The target is a GntR family transcriptional regulator from Mycobacteriaceae.

Target sequence: MNFTKLLRIDAQPDGPLFEQVRIQLIDAVRQGVLPAGTRLPTVRELAGQLGLAANTVARAYRELEAAGVVETRGRFGTFVASSDPAEAAMTAAASAFVAATRAVGLDKADALRYLDAAFGNAGTSGAQPNSSMVSDGRASASDRSR

Starting minibinder sequence: PESVEDYYDLIFVDENGEDASLGDDVYLRNIETGELIEVKGYYDMSDEEWRRYEEEMIERAKQ

Predicted complex (target, then binder):
């Protein structure tokens, strides 16, 4: 992947160059441009692509690893991780809920109804399918955000 | 057009002492001799400090 188009490193802005690399990689991960499991360039490769000193890139990677945004897998490389603790917790909870749903023979539409009810959003139309597009031309017909 | 990378390989070593793509311990390994030199403070050097260090290491490789 050509990181010169993904990252905008500008020698003029305030602040250290490694911080520009760090922040912009975080943004790319958050936006899904770099999905979890993506292998990042080596320090040497990225430094060469961006015209930066190798230790600048290495410092950015080290800080990203400390923040759990990436992980180093020995000599195999540095990879995008799913490192947000809240995201990890919610993923685990969602997996457990899906397993429970399937264990009792329910499907996704059923699971979503139970989630709605648990949040206290059990609307009278909650009996409809998971499709929240209510009956033709009724409620969704310009339900105004007043 | 001289770069420290013309004379050395950059080596990262993890906490287990194994070669890695990134690690807390950093070395330069002379391509011709195999001499291994620890780069203390690698992650904390400013751009100017790194440039000065590169010049010193290039000079060392020419000895």
């Amino acid at each position: 992947m050509n990181f010169t188009k993904l990252l905008r490193i500008d020698a003029q802005p305030d602040g250290p160059l490694f911080e520009q690399v760090r922040i912009q990689l975080i943004d790319a991960v958050r936006q899904g441009v770099l999905p979890a499991g993506t292998r990042l360039p080596t320090v040497r490769e990225l430094a060469g692509q961006l015209g930066l000193a190798a230790n600048t890139v290495a410092r950015a990677y080290r800080e990203l690893e400390a923040a759990g945004v990436v992980e180093t897998r020995g000599r195999f490389g540095t990879f995008v991780a799913s490192s947000d603790p809240a995201e990890a917790a919610m993923t685990a909870a969602a997996s457990a809920f899906v397993a429970a749903t399937r264990a009792v023979g329910l499907d996704k539409a059923d699971a979503l109804r139970y989630l709605d009810a648990a949040f206290g959003n059990a609307g009278t139309s909650g009996a409809q399918p998971n499709s929240s597009m209510v009956s033709d031309g009724r409620a969704s017909a310009s339900d105004r955000s007043r | 057009p001289e770069s420290v990378e013309d004379y050395y390989d950059l080596i990262f070593v993890d906490e287990n002492g194994e070669d890695a793509s990134l690690g807390d311990d950093v070395y330069l390994r002379n391509i011709e001799t195999g001499e291994l030199i620890e780069v203390k403070g690698y992650y904390d050097m400013s751009d100017e400090e790194w440039r000065r260090y590169e010049e010193e290491m290039i000079e060392r490789a020419k000895q």

Every structure and outcome here is computed rather than measured, with each effect judged from a modelled interface.

## Round 1: S21→T, L22→K

Binder S21 hydrogen-bonds to target G74, G77 and T78, while its loop neighbour L22 rests against the target's helical A58, Y61 and R62. Is this binder improved by S21→T with L22→K?

Prediction: It appears not; binding worsens sharply. No reliable pose emerges. Lysine may bury a charge where leucine fits, or branched threonine may crowd the glycines.

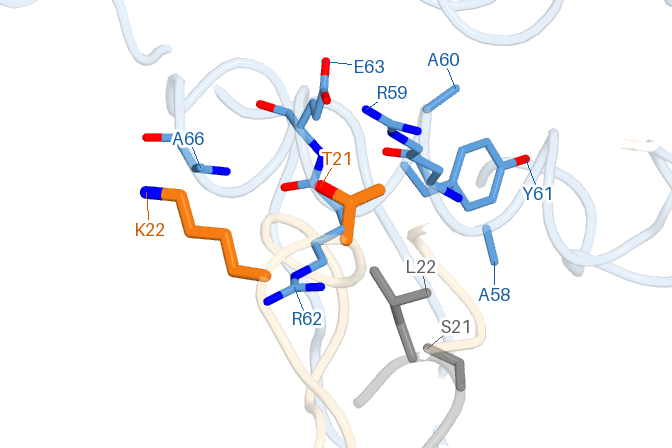
S21→T and L22→K overlaid on the earlier pose near target A58, Y61 and R62, with old side chains gray, new ones orange and target residues blue. Each close-up shows one of several predicted models, with close polar atoms joined by dashes; the description keeps to bonds found in a majority of the models.

## Round 2: F12→L, M45→K

On the binder's first strand, F12 touches target V43 and A58; the loop backbone at binder M45 hydrogen-bonds to target N55. Does binding get worse or better with F12→L and M45→K?

Prediction: Worse, most likely. The binder's placement becomes uncertain. Leucine may underfill the ring's space, though lysine could also contribute.

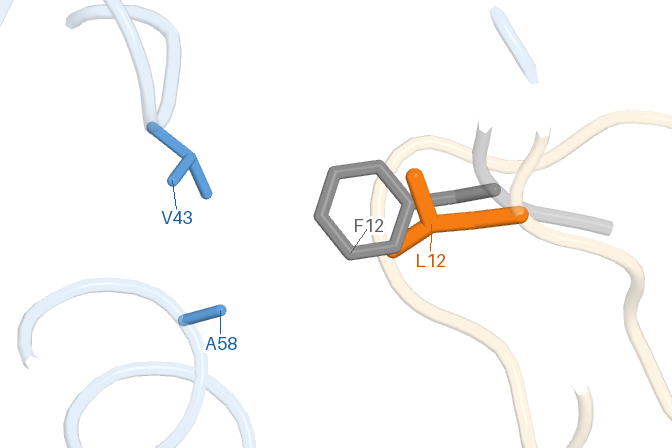
F12→L beside target V43 and A58.

## Round 3: Y42→L, Y43→E

In a binder loop, Y42 contacts target A54, N55 and A58, and Y43 lies against target A58, R59 and R62. How would you describe the impact of Y42→L with Y43→E?

Prediction: Negative, most likely. The new contacts are uncertain, but removing both rings plausibly leaves this target helix poorly covered.

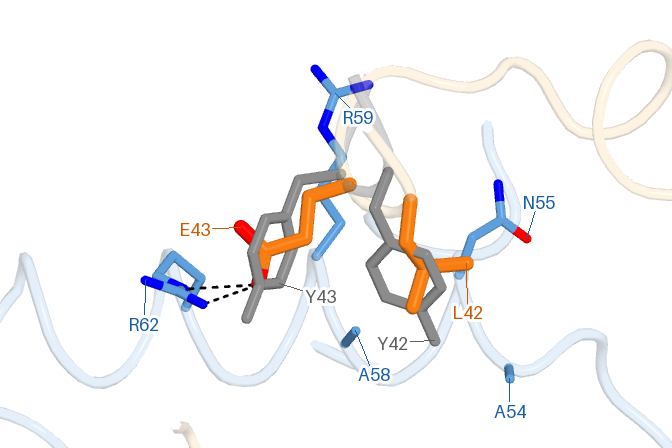
Y42→L and Y43→E near target N55, A58, R59 and R62.

## Round 4: E5→F, D19→E

Among the binder's loop residues, E5 forms a salt bridge with target R44, and D19 grazes target G74 and R75. What is the binding outcome of E5→F with D19→E?

Prediction: A large improvement, and this variant becomes the parent sequence. Binder F5 meets target R44 and A54, and binder L10 also reaches that arginine. Binder E19 grazes target R75, while binder D24 loses its salt bridge to target R62. Nonpolar packing around the arginine may explain the gain, although neither mutation is tested alone.

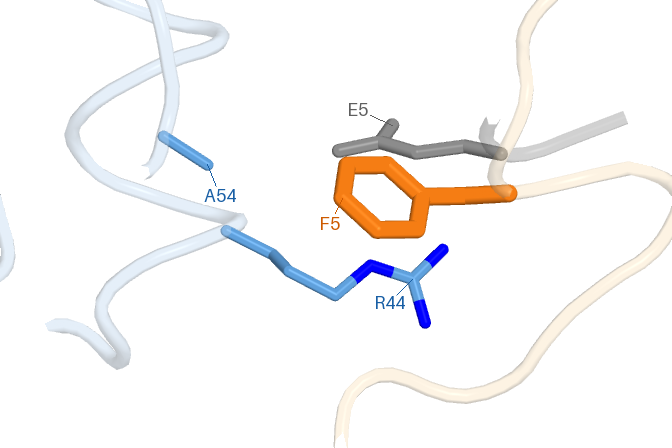
E5→F beside target R44 and A54.

## Round 5: E19→S, D47→R

Binder E19 only brushes target R75, whereas D47, in the binder's first helix, hydrogen-bonds to target T56. Would E19→S with D47→R be a gain or a loss?

Prediction: A large loss, with no dependable pose. Arginine probably cannot replace aspartate as a hydrogen-bond acceptor, and both mutations make the binder more positive against an arginine-rich site.

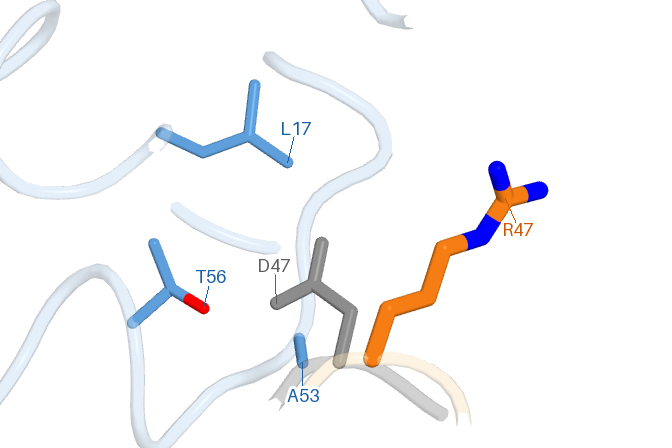
D47→R overlaid on the earlier pose near target L17, A53 and T56.

## Round 6: A20→H, D24→Y

In the binder's loop, A20 sits against target G74, and D24 scarcely reaches target R62. Is A20→H with D24→Y likely to strengthen binding?

Prediction: No, it probably weakens it greatly. The complex cannot be placed reliably. Histidine may be too bulky beside the glycine, and losing a negative charge near the arginine may hurt too.

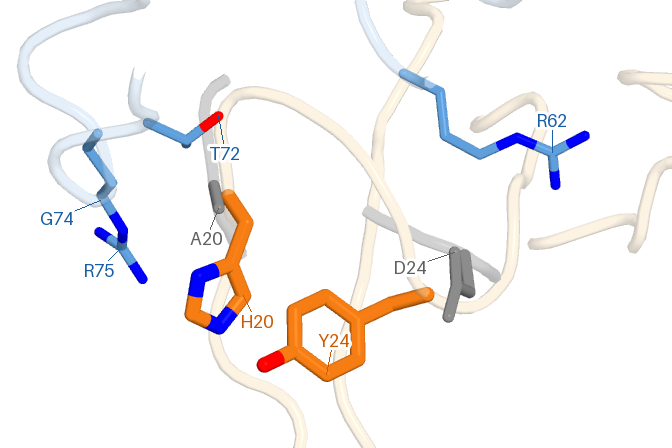
A20→H and D24→Y overlaid on the earlier pose near target R62, T72, G74 and R75.

## Round 7: L10→Y

L10, on the binder's first strand, leans on target R44. Is this binder improved by L10→Y?

Prediction: It appears not; binding worsens greatly. Binder Y10 touches target A54 instead, and binder Y42 gains a hydrogen bond to that alanine's backbone. This single mutation suggests that the larger ring cannot reproduce leucine's fit against the arginine.

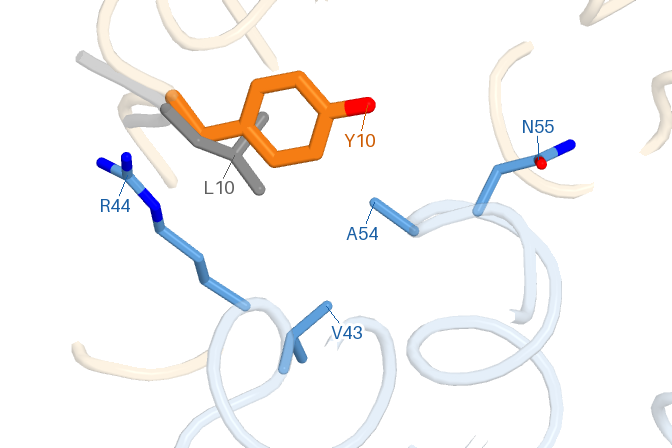
L10→Y near target V43, R44, A54 and N55.

## Round 8: F5→Y, S21→A

Binder F5 touches target R44 and A54, and binder S21 hydrogen-bonds to target G74, G77 and T78. Can you tell whether binding gets worse or better with F5→Y and S21→A?

Prediction: Better, most likely, and both enter the parent sequence. Binder Y5 keeps only the target R44 contact. Binder A21 retains the backbone hydrogen bond to target G74 and still touches target G77. Serine's hydroxyl seems dispensable, though either mutation could supply the gain.

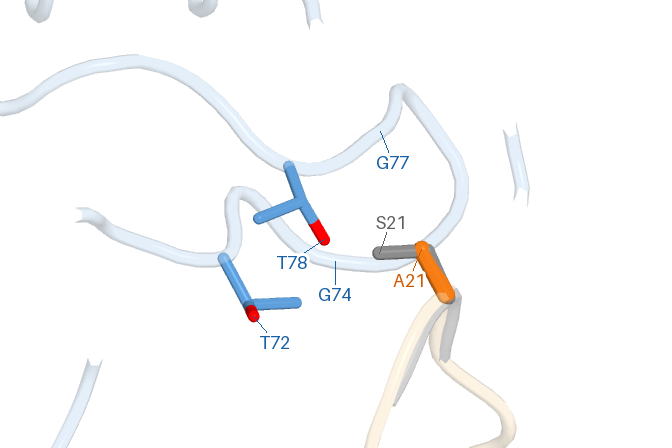
S21→A near target T72, G74, G77 and T78.

## Round 9: Y5→Q, Y42→K

Binder Y5 lies against target R44, while binder Y42 hydrogen-bonds to target N55 and touches target A58. What impact would you expect from Y5→Q with Y42→K?

Prediction: Strongly negative, most likely. Glutamine hardly reaches target R44, and lysine hardly reaches target N55. Binder L10 and L22 also lose touch with target R44 and A58, respectively. Flexible polar chains seem poor substitutes for the rings.

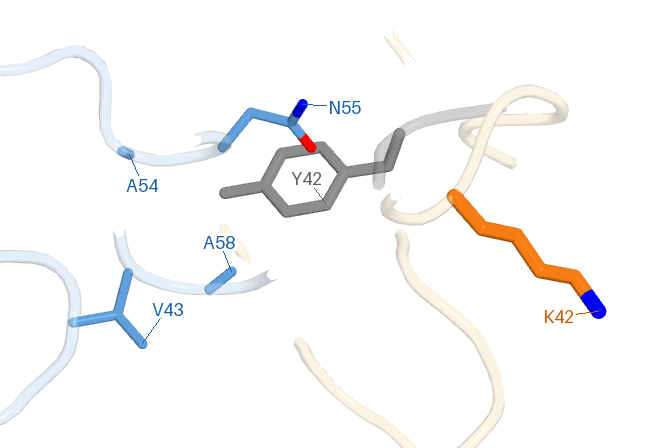
Y42→K near target V43, A54, N55 and A58.

## Round 10: F12→S, A21→R

Binder F12 covers target V43 and A58, and binder A21 nestles against target G74 and G77. What is the outcome of F12→S with A21→R?

Prediction: A large reduction in binding, without a trustworthy pose. Serine may leave a nonpolar patch uncovered, and arginine may not fit beside the glycines.

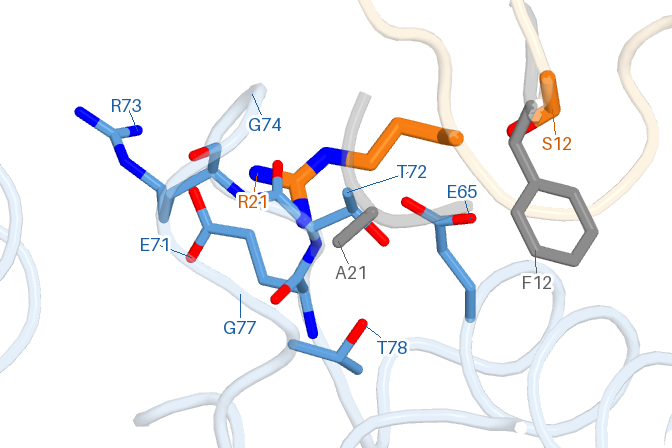
A21→R and F12→S overlaid on the earlier pose, with target E65, T72, G74, G77 and T78.

## Round 11: E19→D, A20→I

Binder E19 skims target G74 and R75, and binder A20 rests on that glycine. Would E19→D with A20→I be a gain or a loss?

Prediction: A loss. Both positions keep their contacts, so these do not explain it. Elsewhere, binder D47 loses its hydrogen bond to target T56, perhaps because bulkier isoleucine shifts the binder.

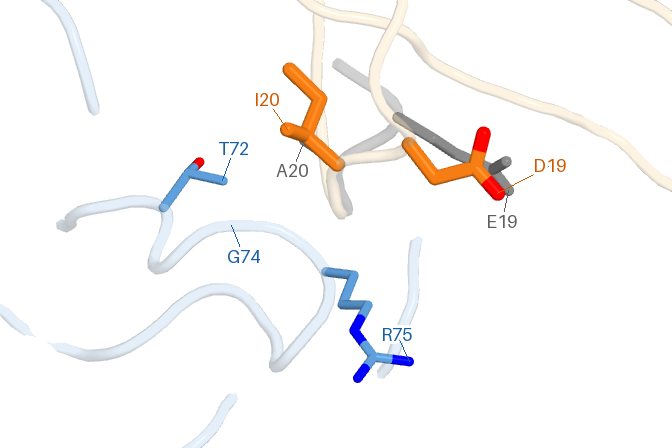
A20→I and E19→D near target T72, G74 and R75.

## Round 12: E19→T, Y42→S

Binder E19 lies at the edge of target G74 and R75, while binder Y42 presses against target N55 and A58. Is E19→T with Y42→S likely to strengthen binding?

Prediction: No, it probably weakens it. Threonine just brushes target R75, and serine target N55. Binder Y43 gains a backbone hydrogen bond to target R59, apparently too little to offset the missing ring.

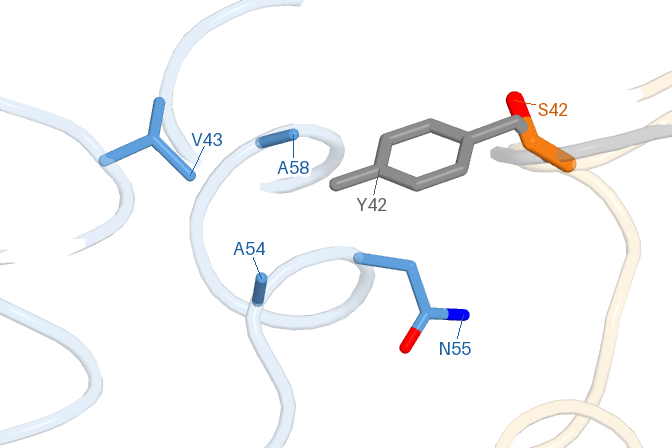
Y42→S near target V43, A54, N55 and A58.

## Round 13: Y5→L, Y43→W

Binder Y5 contacts target R44, and binder Y43 spans target A58, R59 and R62. Is this binder improved by Y5→L with Y43→W?

Prediction: It appears not; binding worsens. Leucine touches target R44 and A54, but tryptophan misses target R59. Binder D9 and W50 gain polar contacts, while binder L10 and L22 lose packing and binder Y42 loses its backbone hydrogen bond to target N55. The substitutions may unsettle their neighbours.

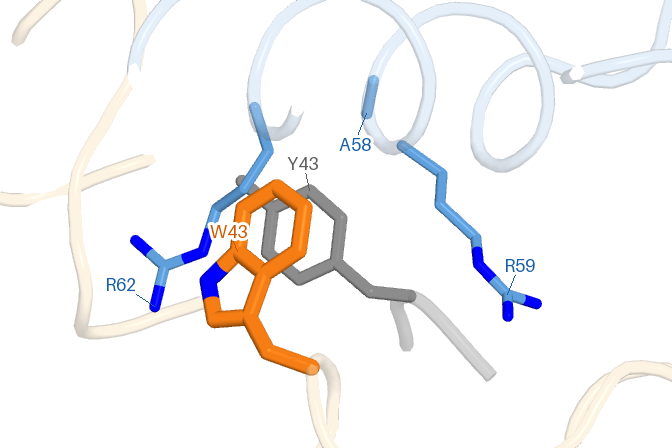
Y43→W beside target A58, R59 and R62.

## Round 14: A20→V, Y43→W

Binder A20 touches target G74, and binder Y43 again starts against target A58, R59 and R62. Does binding get worse or better with A20→V and Y43→W?

Prediction: Worse, most likely. Both positions keep their partners, but binder L22 loses target A58 and R62, and binder Y42 loses its backbone hydrogen bond to target N55. Added bulk may push these neighbours away.

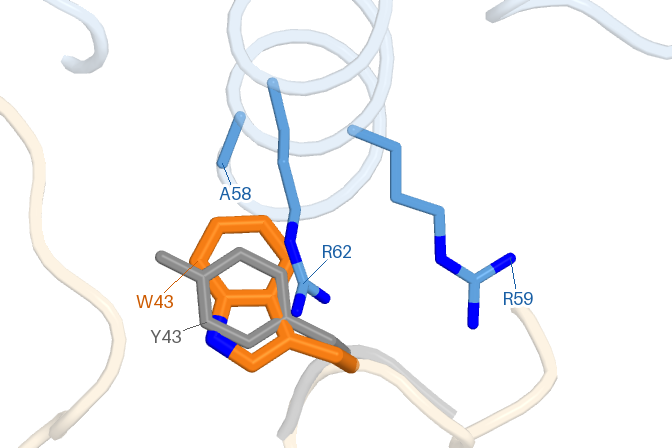
Y43→W near target A58, R59 and R62, with the old binder overlaid on the new pose.

## Round 15: F12→K, Y42→H

Binder F12 and Y42 share target A58, and also touch target V43 and N55, respectively. How would you describe the impact of F12→K with Y42→H?

Prediction: Strongly negative, most likely. No convincing arrangement appears. Lysine would bring charge to a nonpolar patch, and the smaller, polar histidine ring may pack less well.

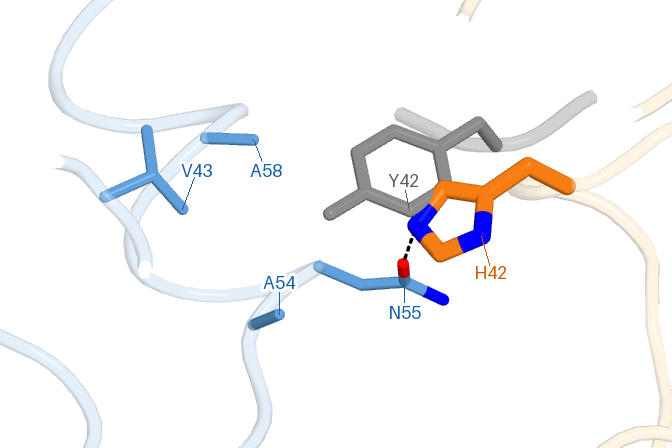
Y42→H near target V43, A54, N55 and A58.

## Round 16: Y42→F

Binder Y42 lies against target N55 and A58, hydrogen-bonding to the asparagine through both backbone and hydroxyl. What is the binding outcome of Y42→F?

Prediction: An improvement, carried into the parent sequence. Binder F42 keeps the packing and its backbone hydrogen bond, and adds contact with target A54. The ring seems to be what matters, and these alanines may suit it better without a hydroxyl.

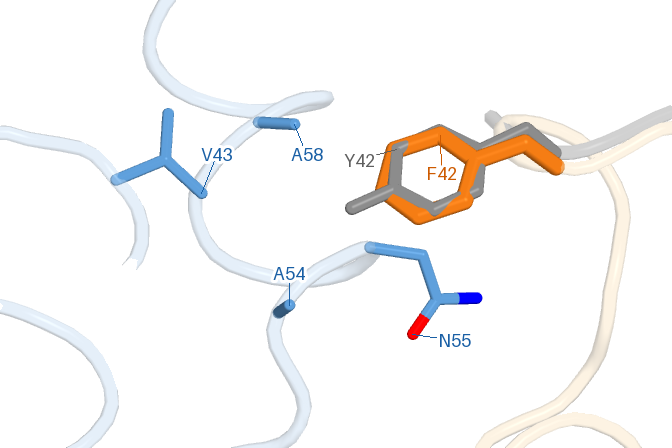
Y42→F near target V43, A54, N55 and A58.

## Round 17: Y5→L, Y43→W

With F42 in the parent sequence, binder Y5 still touches target R44, and binder Y43 target A58, R59 and R62. Would Y5→L with Y43→W now be a gain or a loss?

Prediction: Neither one, so the parent sequence stays. Both positions keep their partners, and leucine adds target A54. The backbones of binder L5 and Y8 hydrogen-bond to target R44, and binder D47 to target N55. These gains may balance contacts lost by binder L22 and F42. The contrast with round 13 suggests that this pair's effect depends on binder position 42.

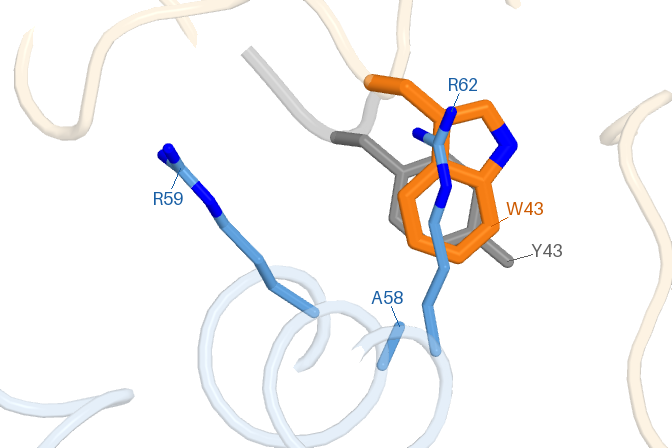
Y43→W against target A58, R59 and R62.

## What the predictions favor

The best design comes from round 16. It carries E5→Y, D19→E, S21→A and Y42→F, and is predicted to bind far better than the start.

Final sequence: PESVYDYYDLIFVDENGEEAALGDDVYLRNIETGELIEVKGFYDMSDEEWRRYEEEMIERAKQ

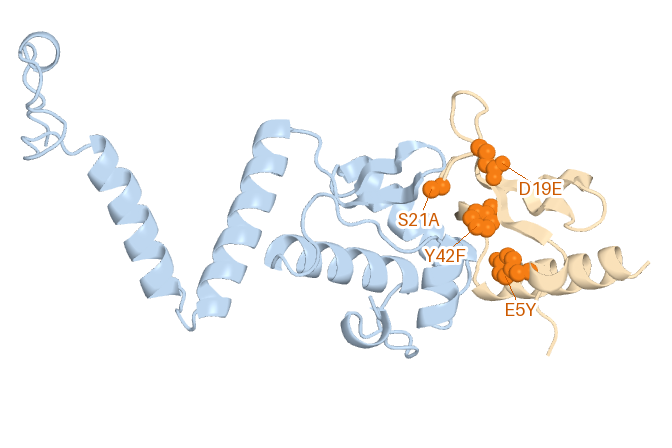
The final complex, with the target pale blue, the binder pale orange and side chains that differ from the start as orange spheres.

The predictions favor nonpolar and aromatic cover around target A58, supplied by binder F12, L22, F42 and Y43. Phenylalanine at binder position 42 and leucine at 10 each outperform tyrosine in single comparisons; the other preferences rest on paired mutations or modelled contacts.

Target R44 appears well served by packing from binder Y5 and L10, with a salt bridge from binder D9. Beside target G74 and G77, the predictions favor small residues at binder positions 20 and 21, which let the backbones meet. Target N55 hydrogen-bonds to the binder backbone at 42 and 45 and lies against binder W50, while target T56 pairs with binder D47.

The models disfavor variants that put positive charge at binder positions 12, 21, 22, 42 or 47, add bulk at 10, 20 or 21, or strip the rings from 12, 42 or 43.